User: The target is a VOC domain-containing protein.

Target sequence: MLAALDHVQLAAPPGTEDALRAFYTGALGMTEIPKPPVLAARGGCWFRAGSVQLHVGVERDFRPAKKAHPGLRVTGIDALAARLTAHGAPVTWDDDLPGHRRFYSEDPAGNRLEFLQPH

Starting minibinder: VRVVDALLDPDGILYAALELDDRIHAAVAEVDPDAPDGALVEFEARVRTDDGERELRVSTRVRRAR

The predicted pose of the binder on its target:
């Protein structure tokens, strides 16, 4: 039986880790968590906020997907959008999902992200 | 104007969502970084309307980022 989503693996080009840290810890308020030593040599960075865990791995020929993305349930979505905007991240609202307030953004590597809050 | 939400980061930066004329506006302000959760704070916000930019003086209770 599936039990839970353990994490989402994202990718980024080499050398973006400092920008990713600024985005995920600063703009999103996540905490960076340590990689196991055997994996740390690969680069990249891992982040957590409560039960949400995102792993960003290095991929040399990375190109961001245009459609594939994680959807992240949030609280205080309007204040989050204000904080992302202040950090220079794009914020694109839509109302196409009934019963939710949501917007899309991108991390510094160009990964599409969806943030949503039930009414 | 109505304050939809106001989130205070540990460094004293307040991120607010304001409703004016059925639209949500983002606002950023510096406030006391030691203001407790639920404290009433006053700040100035600039919002863009159809008639141009307005400066508003706003009071709201904040919640601390955590």
């Amino acid at each position: 039986m599936l039990a839970a989503l353990d994490h989402v693996q994202l990718a980024a080009p080499p050398g973006t880790e400092d920008a990713l840290r600024a985005f995920y810890t600063g703009a999103l308020g996540m905490t960076e968590i340590p990689k196991p030593p055997v994996l740390a040599a690969r680069g990249g960075c891992w982040f957590r906020a409560g039960s949400v865990q995102l792993h960003v791995g290095v991929e040399r020929d990375f190109r961001p997907a245009k459609k594939a993305h994680p959807g992240l349930r949030v609280t205080g979505i309007d204040a989050l959008a204000a904080r992302l905007t202040a950090h220079g991240a794009p914020v694109t609202w839509d109302d196409d999902l009934p019963g939710h307030r949501r917007f899309y953004s991108e991390d510094p590597a160009g990964n599409r992200l969806e943030f949503l809050q039930p009414h | 104007v109505r304050v939809v939400d106001a989130l205070l980061d540990p460094d004293g930066i307040l991120y607010a969502a304001l409703e004016l004329d059925d639209r949500i506006h983002a606002a950023v302000a510096e406030v006391d970084p030691d203001a407790p959760d639920g404290a009433l704070v006053e700040f100035e916000a600039r919002v863009r309307t159809d008639d141009g930019e307005r400066e508003l003086r706003v009071s709201t209770r904040v919640r601390r980022a955590r």

All structures and binding changes here are computational predictions, not experimental observations.

In the first round, what happens with binder Tyr15 to Arg and Ala65 to Ile?

Advisor: Predicted affinity is lower. Binder Tyr15, on strand 2, rests against Ala82, Arg83 and Ala86 of a target helix, while loop residue Ala65 only grazes target Arg83. The variant cannot be placed reliably. Trading an aromatic ring for a positive charge beside target Arg83 is a plausible cause, though the two mutations are not separated. The starting design remains the parent sequence.

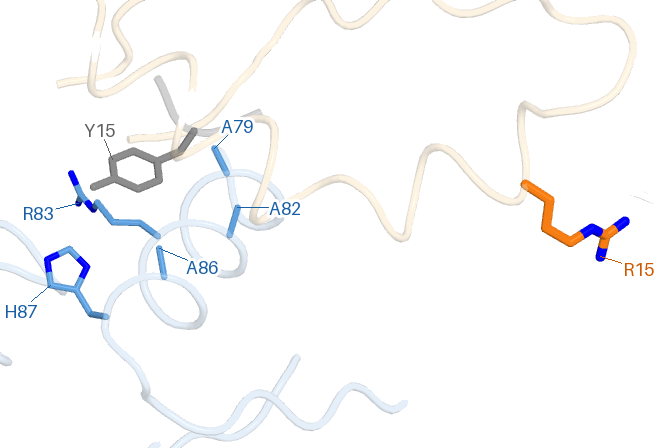
Tyr15 to Arg, overlaid on the parent's pose near target Ala82, Arg83 and Ala86, with the old side chain gray, the new one orange and target residues blue. Throughout, dashed lines are the polar contacts of just the one model drawn; the text counts only contacts that most of the models share.

User: What about Ala17 to Val with Arg63 to Lys?

Advisor: The modelled interaction gets weaker. Binder Ala17, on strand 2, sits against target Asp78, and binder Arg63, on strand 5, skims target Gly76 and Ala79. The variant's position is uncertain. A branched valine may crowd that aspartate, but the lysine could also contribute.

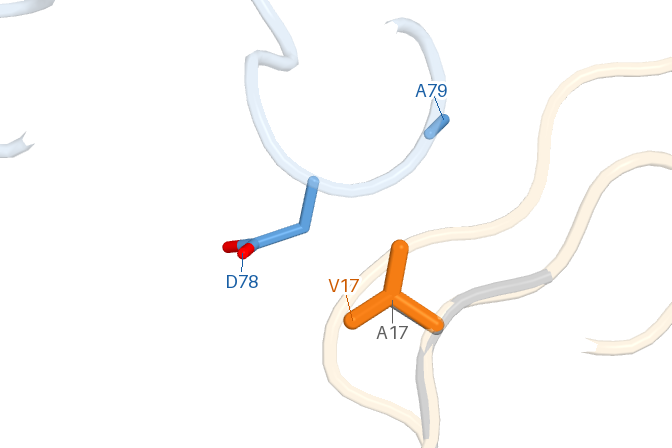
Ala17 to Val, overlaid on the parent's pose beside target Asp78 and Ala79.

User: And Leu8 to Val?

Advisor: Computed binding goes up, and this becomes the parent sequence. Neither side chain at this strand 1 position keeps contact with the target, so the effect is presumably indirect. Binder Tyr15 gains contact with target His87, and binder Arg66 meets target Gly29 and hydrogen bonds to Thr31. The salt bridge from binder Asp9 to target Arg83 is lost.

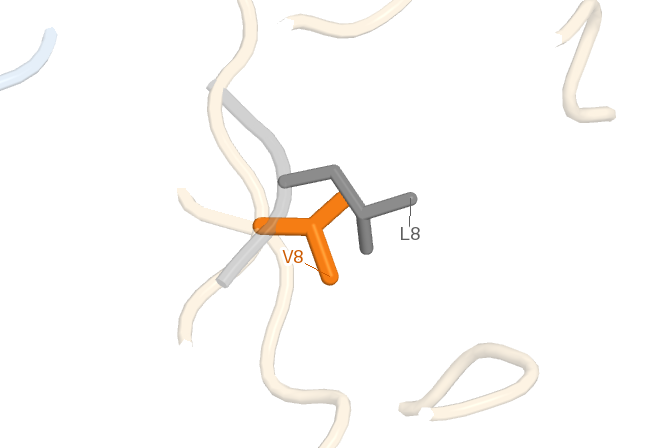
Leu8 to Val, with no target residue near enough to be drawn.

User: What does Val4 to Arg do?

Advisor: The modelled interface deteriorates. On strand 1, arginine keeps valine's contact with target Asp78 and adds a salt bridge to it, but also approaches the positive target Arg101. Binder Ile24 loses contact with target Asp78, and binder Arg66 loses both its contact with target Gly29 and a backbone hydrogen bond to Arg83. These costs may outweigh the new ion pair.

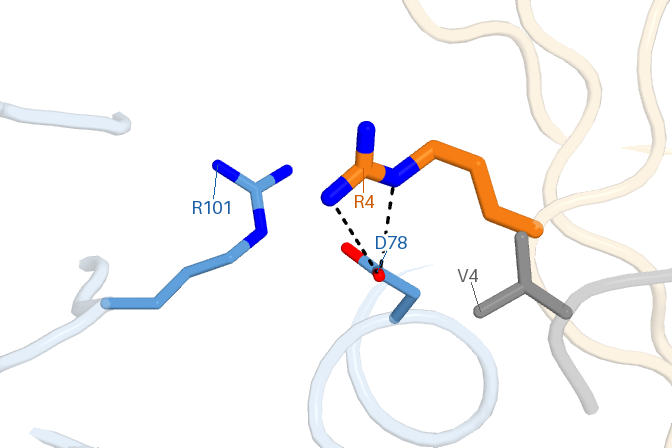
Val4 to Arg, with target Asp78 and Arg101.

User: How about Asp5 to Ser with Tyr15 to Ser?

Advisor: Predicted affinity is much lower. In the parent sequence, Asp5 on strand 1 touches target Ala79, and Tyr15 covers target Ala82, Arg83, Ala86 and His87. No dependable arrangement emerges for the variant. Serine is probably too small to replace the ring, although either mutation could be responsible.

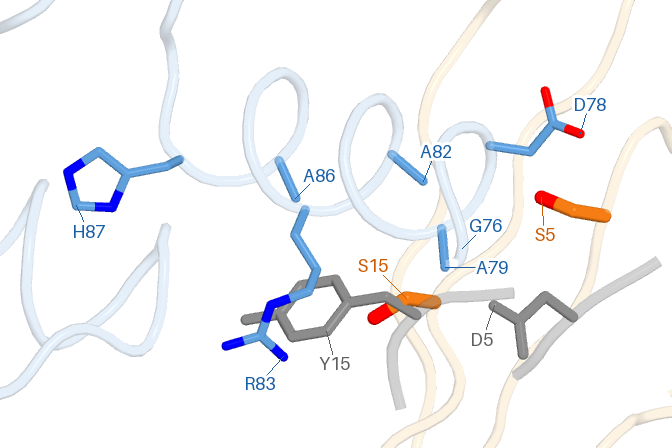
Asp5 to Ser and Tyr15 to Ser, with target residues including Ala79, Ala82, Arg83 and Ala86.

User: What if Val4 to Arg comes with Ala17 to Gly?

Advisor: The modelled interaction gets much stronger, and both mutations join Val8 in the parent sequence. Binder Arg4 again forms a salt bridge with target Asp78 near Arg101, while binder Gly17 only brushes target Asp78 and Ala79. Binder Asp5 now touches target Gly76 and hydrogen bonds to the backbone of target Asp78, despite their like charges. The binder's Tyr15 loses target His87, and its Arg66 loses the hydrogen bond to target Thr31.

Since the arginine alone was unfavorable, glycine makes the difference in this pairing, perhaps because removing a methyl group lets the sheet settle closer to the helix. Its effect without the arginine is unknown.

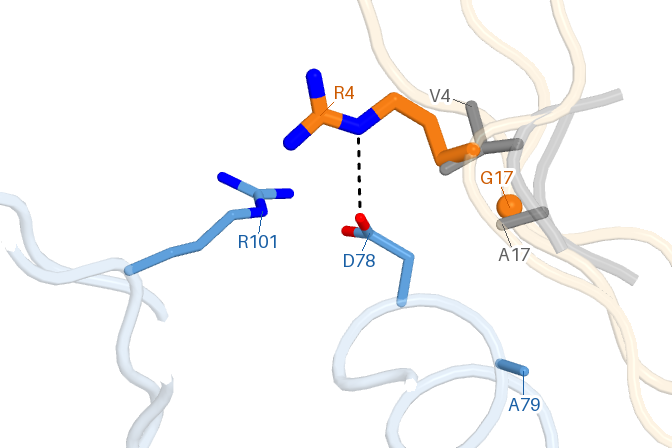
Val4 to Arg and Ala17 to Gly, with target Asp78, Ala79 and Arg101.

User: What comes of Tyr15 to Asp?

Advisor: Computed binding goes down sharply. The tyrosine lies across target Ala82, Arg83 and Ala86, and the aspartate variant has no trustworthy placement. A negative charge might seem suited to that arginine, but this single mutation suggests that the patch needs a broad, largely nonpolar surface.

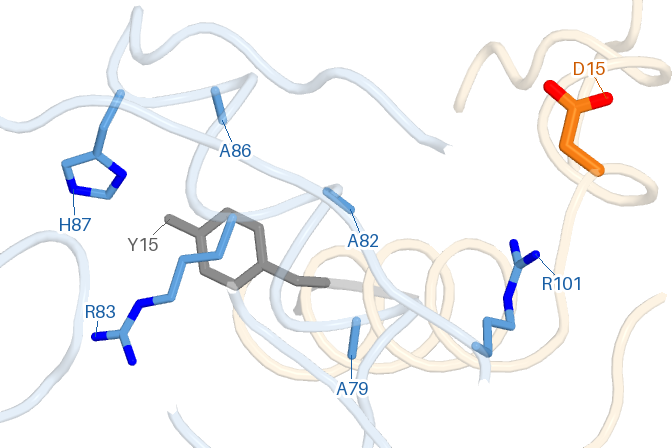
Tyr15 to Asp, overlaid on the parent's pose near target Ala82, Arg83 and Ala86.

User: And Ala16 to Met with Arg63 to Asn?

Advisor: The modelled interface deteriorates greatly. Binder Ala16, on strand 2, lightly touches target Asp78, Ala79 and Ala82, and binder Arg63 just reaches target Thr75 and Gly76. The new contacts cannot be read with confidence. Methionine may lack room beside the helix, but its effect is not isolated.

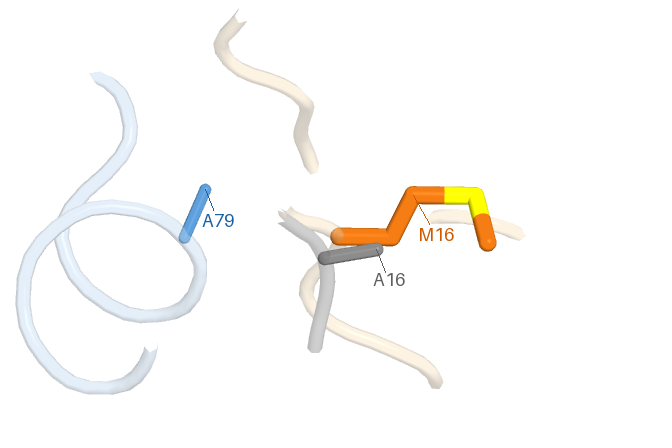
Ala16 to Met, with target Ala79.

User: How does the round with Asp5 to Arg and Ala16 to Phe go?

Advisor: Predicted affinity is far lower. Binder Asp5 nestles against target Gly76, Asp78 and Ala79, hydrogen bonding to the backbone of the latter two. The first turn of a helix exposes backbone NH groups, which suit a carboxylate acceptor. Arginine cannot fill that role, and phenylalanine adds bulk nearby, but both explanations are inferences because the variant's placement is unresolved.

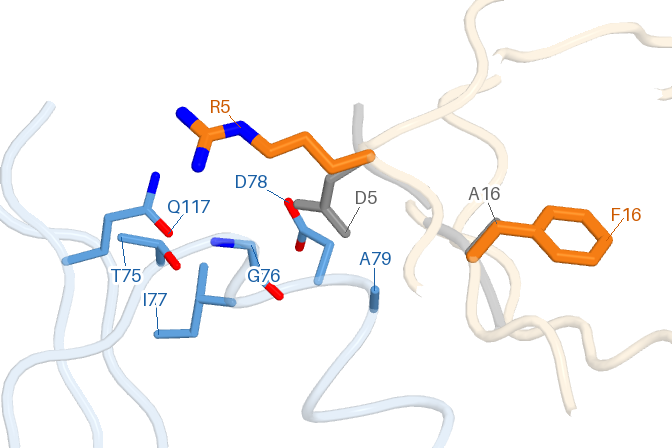
Asp5 to Arg and Ala16 to Phe, overlaid on the parent's pose near target Gly76, Ile77, Asp78 and Ala79.

User: What about Asp5 to Asn with Leu7 to Tyr?

Advisor: The modelled interaction gets much weaker. Binder Leu7, on strand 1, leans on target Ala79, as does binder Asp5. The variant has no reliable bound arrangement. Asparagine gives up the negative charge that suits the start of a helix, and tyrosine may be too large; either could explain the loss.

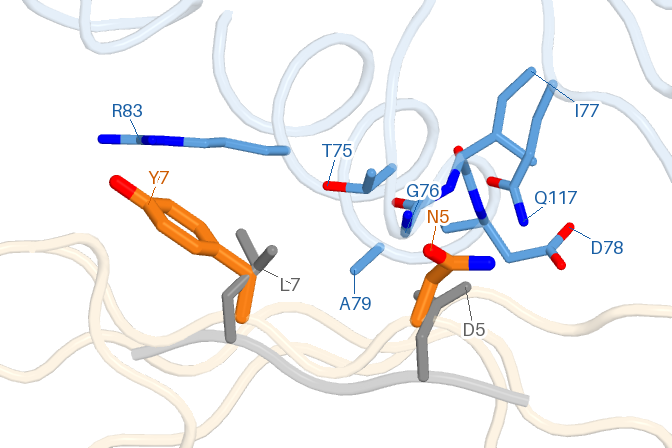
Asp5 to Asn and Leu7 to Tyr, overlaid on the parent's pose near target Gly76, Asp78, Ala79 and Arg83.

User: And Ala16 to Leu with Arg63 to Glu?

Advisor: Computed binding goes down steeply. Leucine keeps alanine's faint contacts with target Asp78, Ala79 and Ala82, while glutamate makes no lasting contact. Binder Asp5 gains a hydrogen bond to the target Ile77 backbone, binder Tyr15 trades target Ala86 for Ala79, and binder Arg66 loses its backbone hydrogen bond to target Arg83. These mixed changes do not readily explain so large a drop.

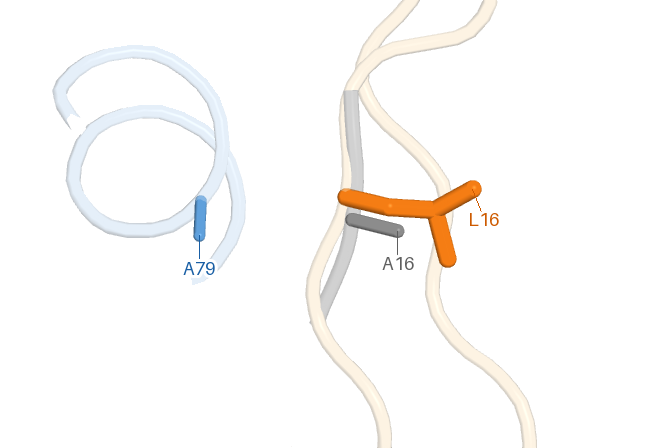
Ala16 to Leu, with target Ala79.

User: What happens with Asp9 to Glu and Leu56 to Arg?

Advisor: Predicted affinity is much lower. Binder Asp9, on strand 1, only grazes target Arg83, and binder Leu56, on strand 5, has no persistent target contact. With the variant's position uncertain, the contacts offer no explanation. Replacing a hydrophobic leucine with a charge might disturb the binder's own fold.

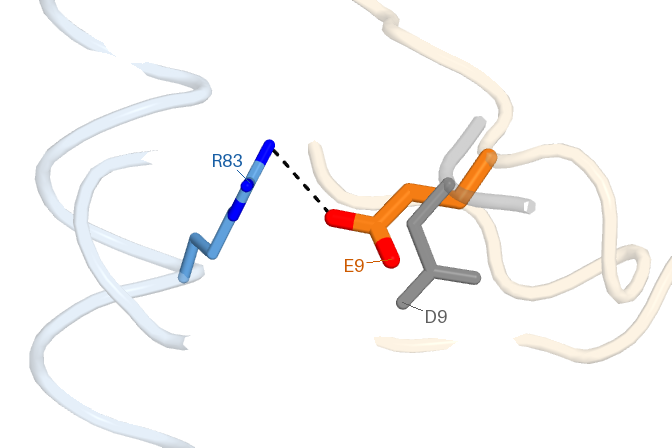
Asp9 to Glu, with target Arg83.

User: How does Gly17 to Asn fare?

Advisor: The modelled interface deteriorates markedly. The glycine lies just within reach of target Asp78 and Ala79, and the asparagine variant cannot be positioned with confidence. Together with the alanine and valine results, this suggests there is little room for a side chain here.

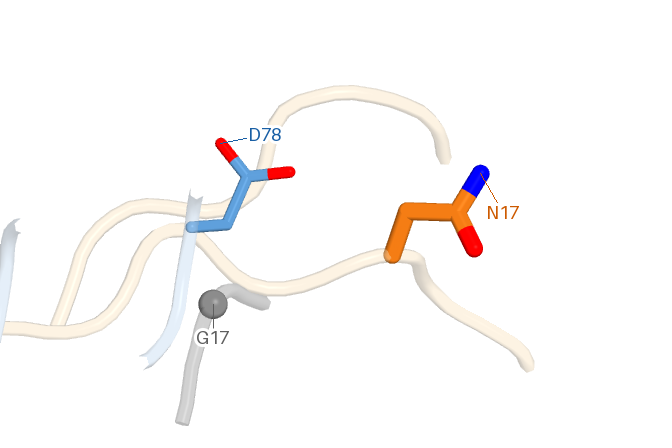
Gly17 to Asn, overlaid on the parent's pose beside target Asp78.

User: And Asp5 to Glu?

Advisor: The modelled interaction gets far weaker. The aspartate hydrogen bonds to the backbone of target Asp78 and Ala79, whereas glutamate's contacts are unresolved. The charge is unchanged, so the extra methylene probably puts the carboxylate out of position.

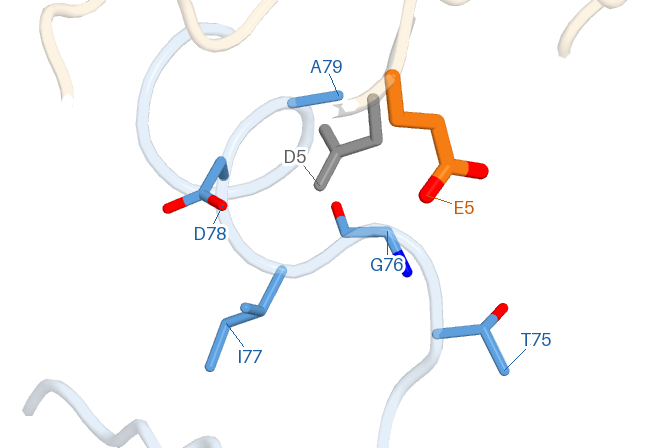
Asp5 to Glu, with target Thr75 through Ala79.

User: What about Ala26 to Gly with Arg63 to Ala?

Advisor: The modelled interface improves, and both mutations enter the parent sequence. Binder Ala26, on strand 3, presses against target Ala82, which glycine only skims. Binder Ala63 gives up arginine's light contact with target Thr75 and Gly76. Meanwhile, binder Asp5 adds a hydrogen bond to the target Ile77 backbone, and binder Tyr15 reaches target Ala79. Binder Arg4 loses its packing against target Asp78 but keeps the salt bridge. Smaller side chains may permit a closer fit, though neither mutation can be credited alone.

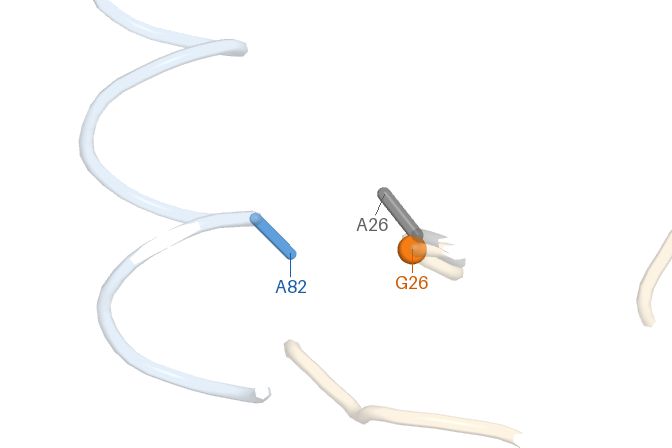
Ala26 to Gly, with target Ala82.

User: What does Ile24 to Leu do?

Advisor: Computed binding goes down, so the parent sequence keeps Ile24. This strand 3 residue rests against target Asp78, whereas leucine makes only glancing contact with target Asp78 and Arg101. Binder Arg4 regains its packing against that aspartate, apparently without compensating. The two side chains are the same size, so isoleucine's branching probably fits better.

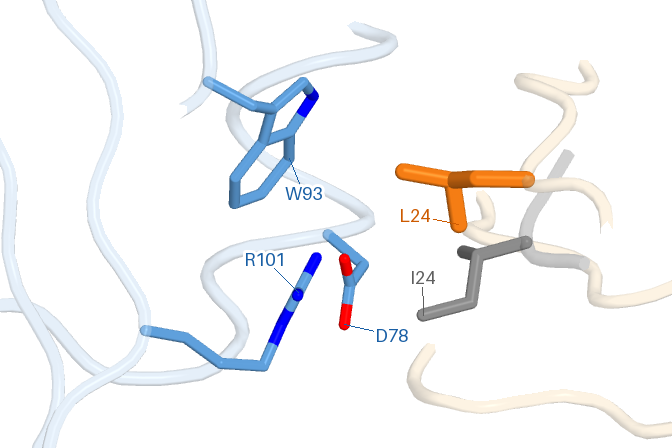
Ile24 to Leu, with target Asp78, Trp93 and Arg101.

User: Which design comes out best, and what does this target want from a binder?

Advisor: The best design carries Val4 to Arg, Leu8 to Val, Ala17 to Gly, Ala26 to Gly and Arg63 to Ala. Its predicted affinity is far higher than the starting design's, and its interface is modelled with confidence.

Final sequence: VRVRDALVDPDGILYAGLELDDRIHGAVAEVDPDAPDGALVEFEARVRTDDGERELRVSTRVARAR

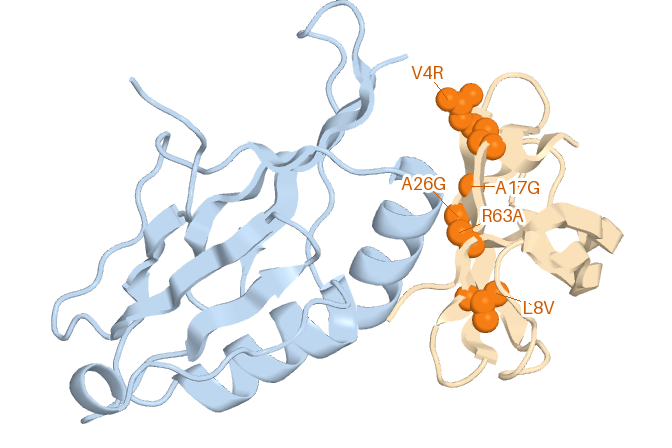
The final complex, with the target pale blue, the binder pale orange and side chains that differ from the start as orange spheres.

The predictions favor a sheet lying close against the target helix that begins at Ile77. At binder position 5, they favor a short, negative aspartate that hydrogen bonds to the backbone of target Ile77, Asp78 and Ala79. At position 15, they favor tyrosine's ring across target Ala79, Ala82, Arg83 and Ala86.

Around these, binder Leu7 and Ile24 supply nonpolar contact with target Ala79 and Asp78, respectively, and binder Arg66 reaches target Gly29, Thr31 and Arg83. Binder Arg4 forms a salt bridge with target Asp78, but appears in an improved design only alongside Gly17. Valine is preferred to leucine at position 8, and Gly26 and Ala63 are favored as a pair.

The predictions argue against lengthening binder Asp5, replacing the Tyr15 ring with a small or charged group, adding a side chain at position 17, or swapping Ile24 for leucine. Bulk at position 16 also looks unfavorable, although it always came with another mutation.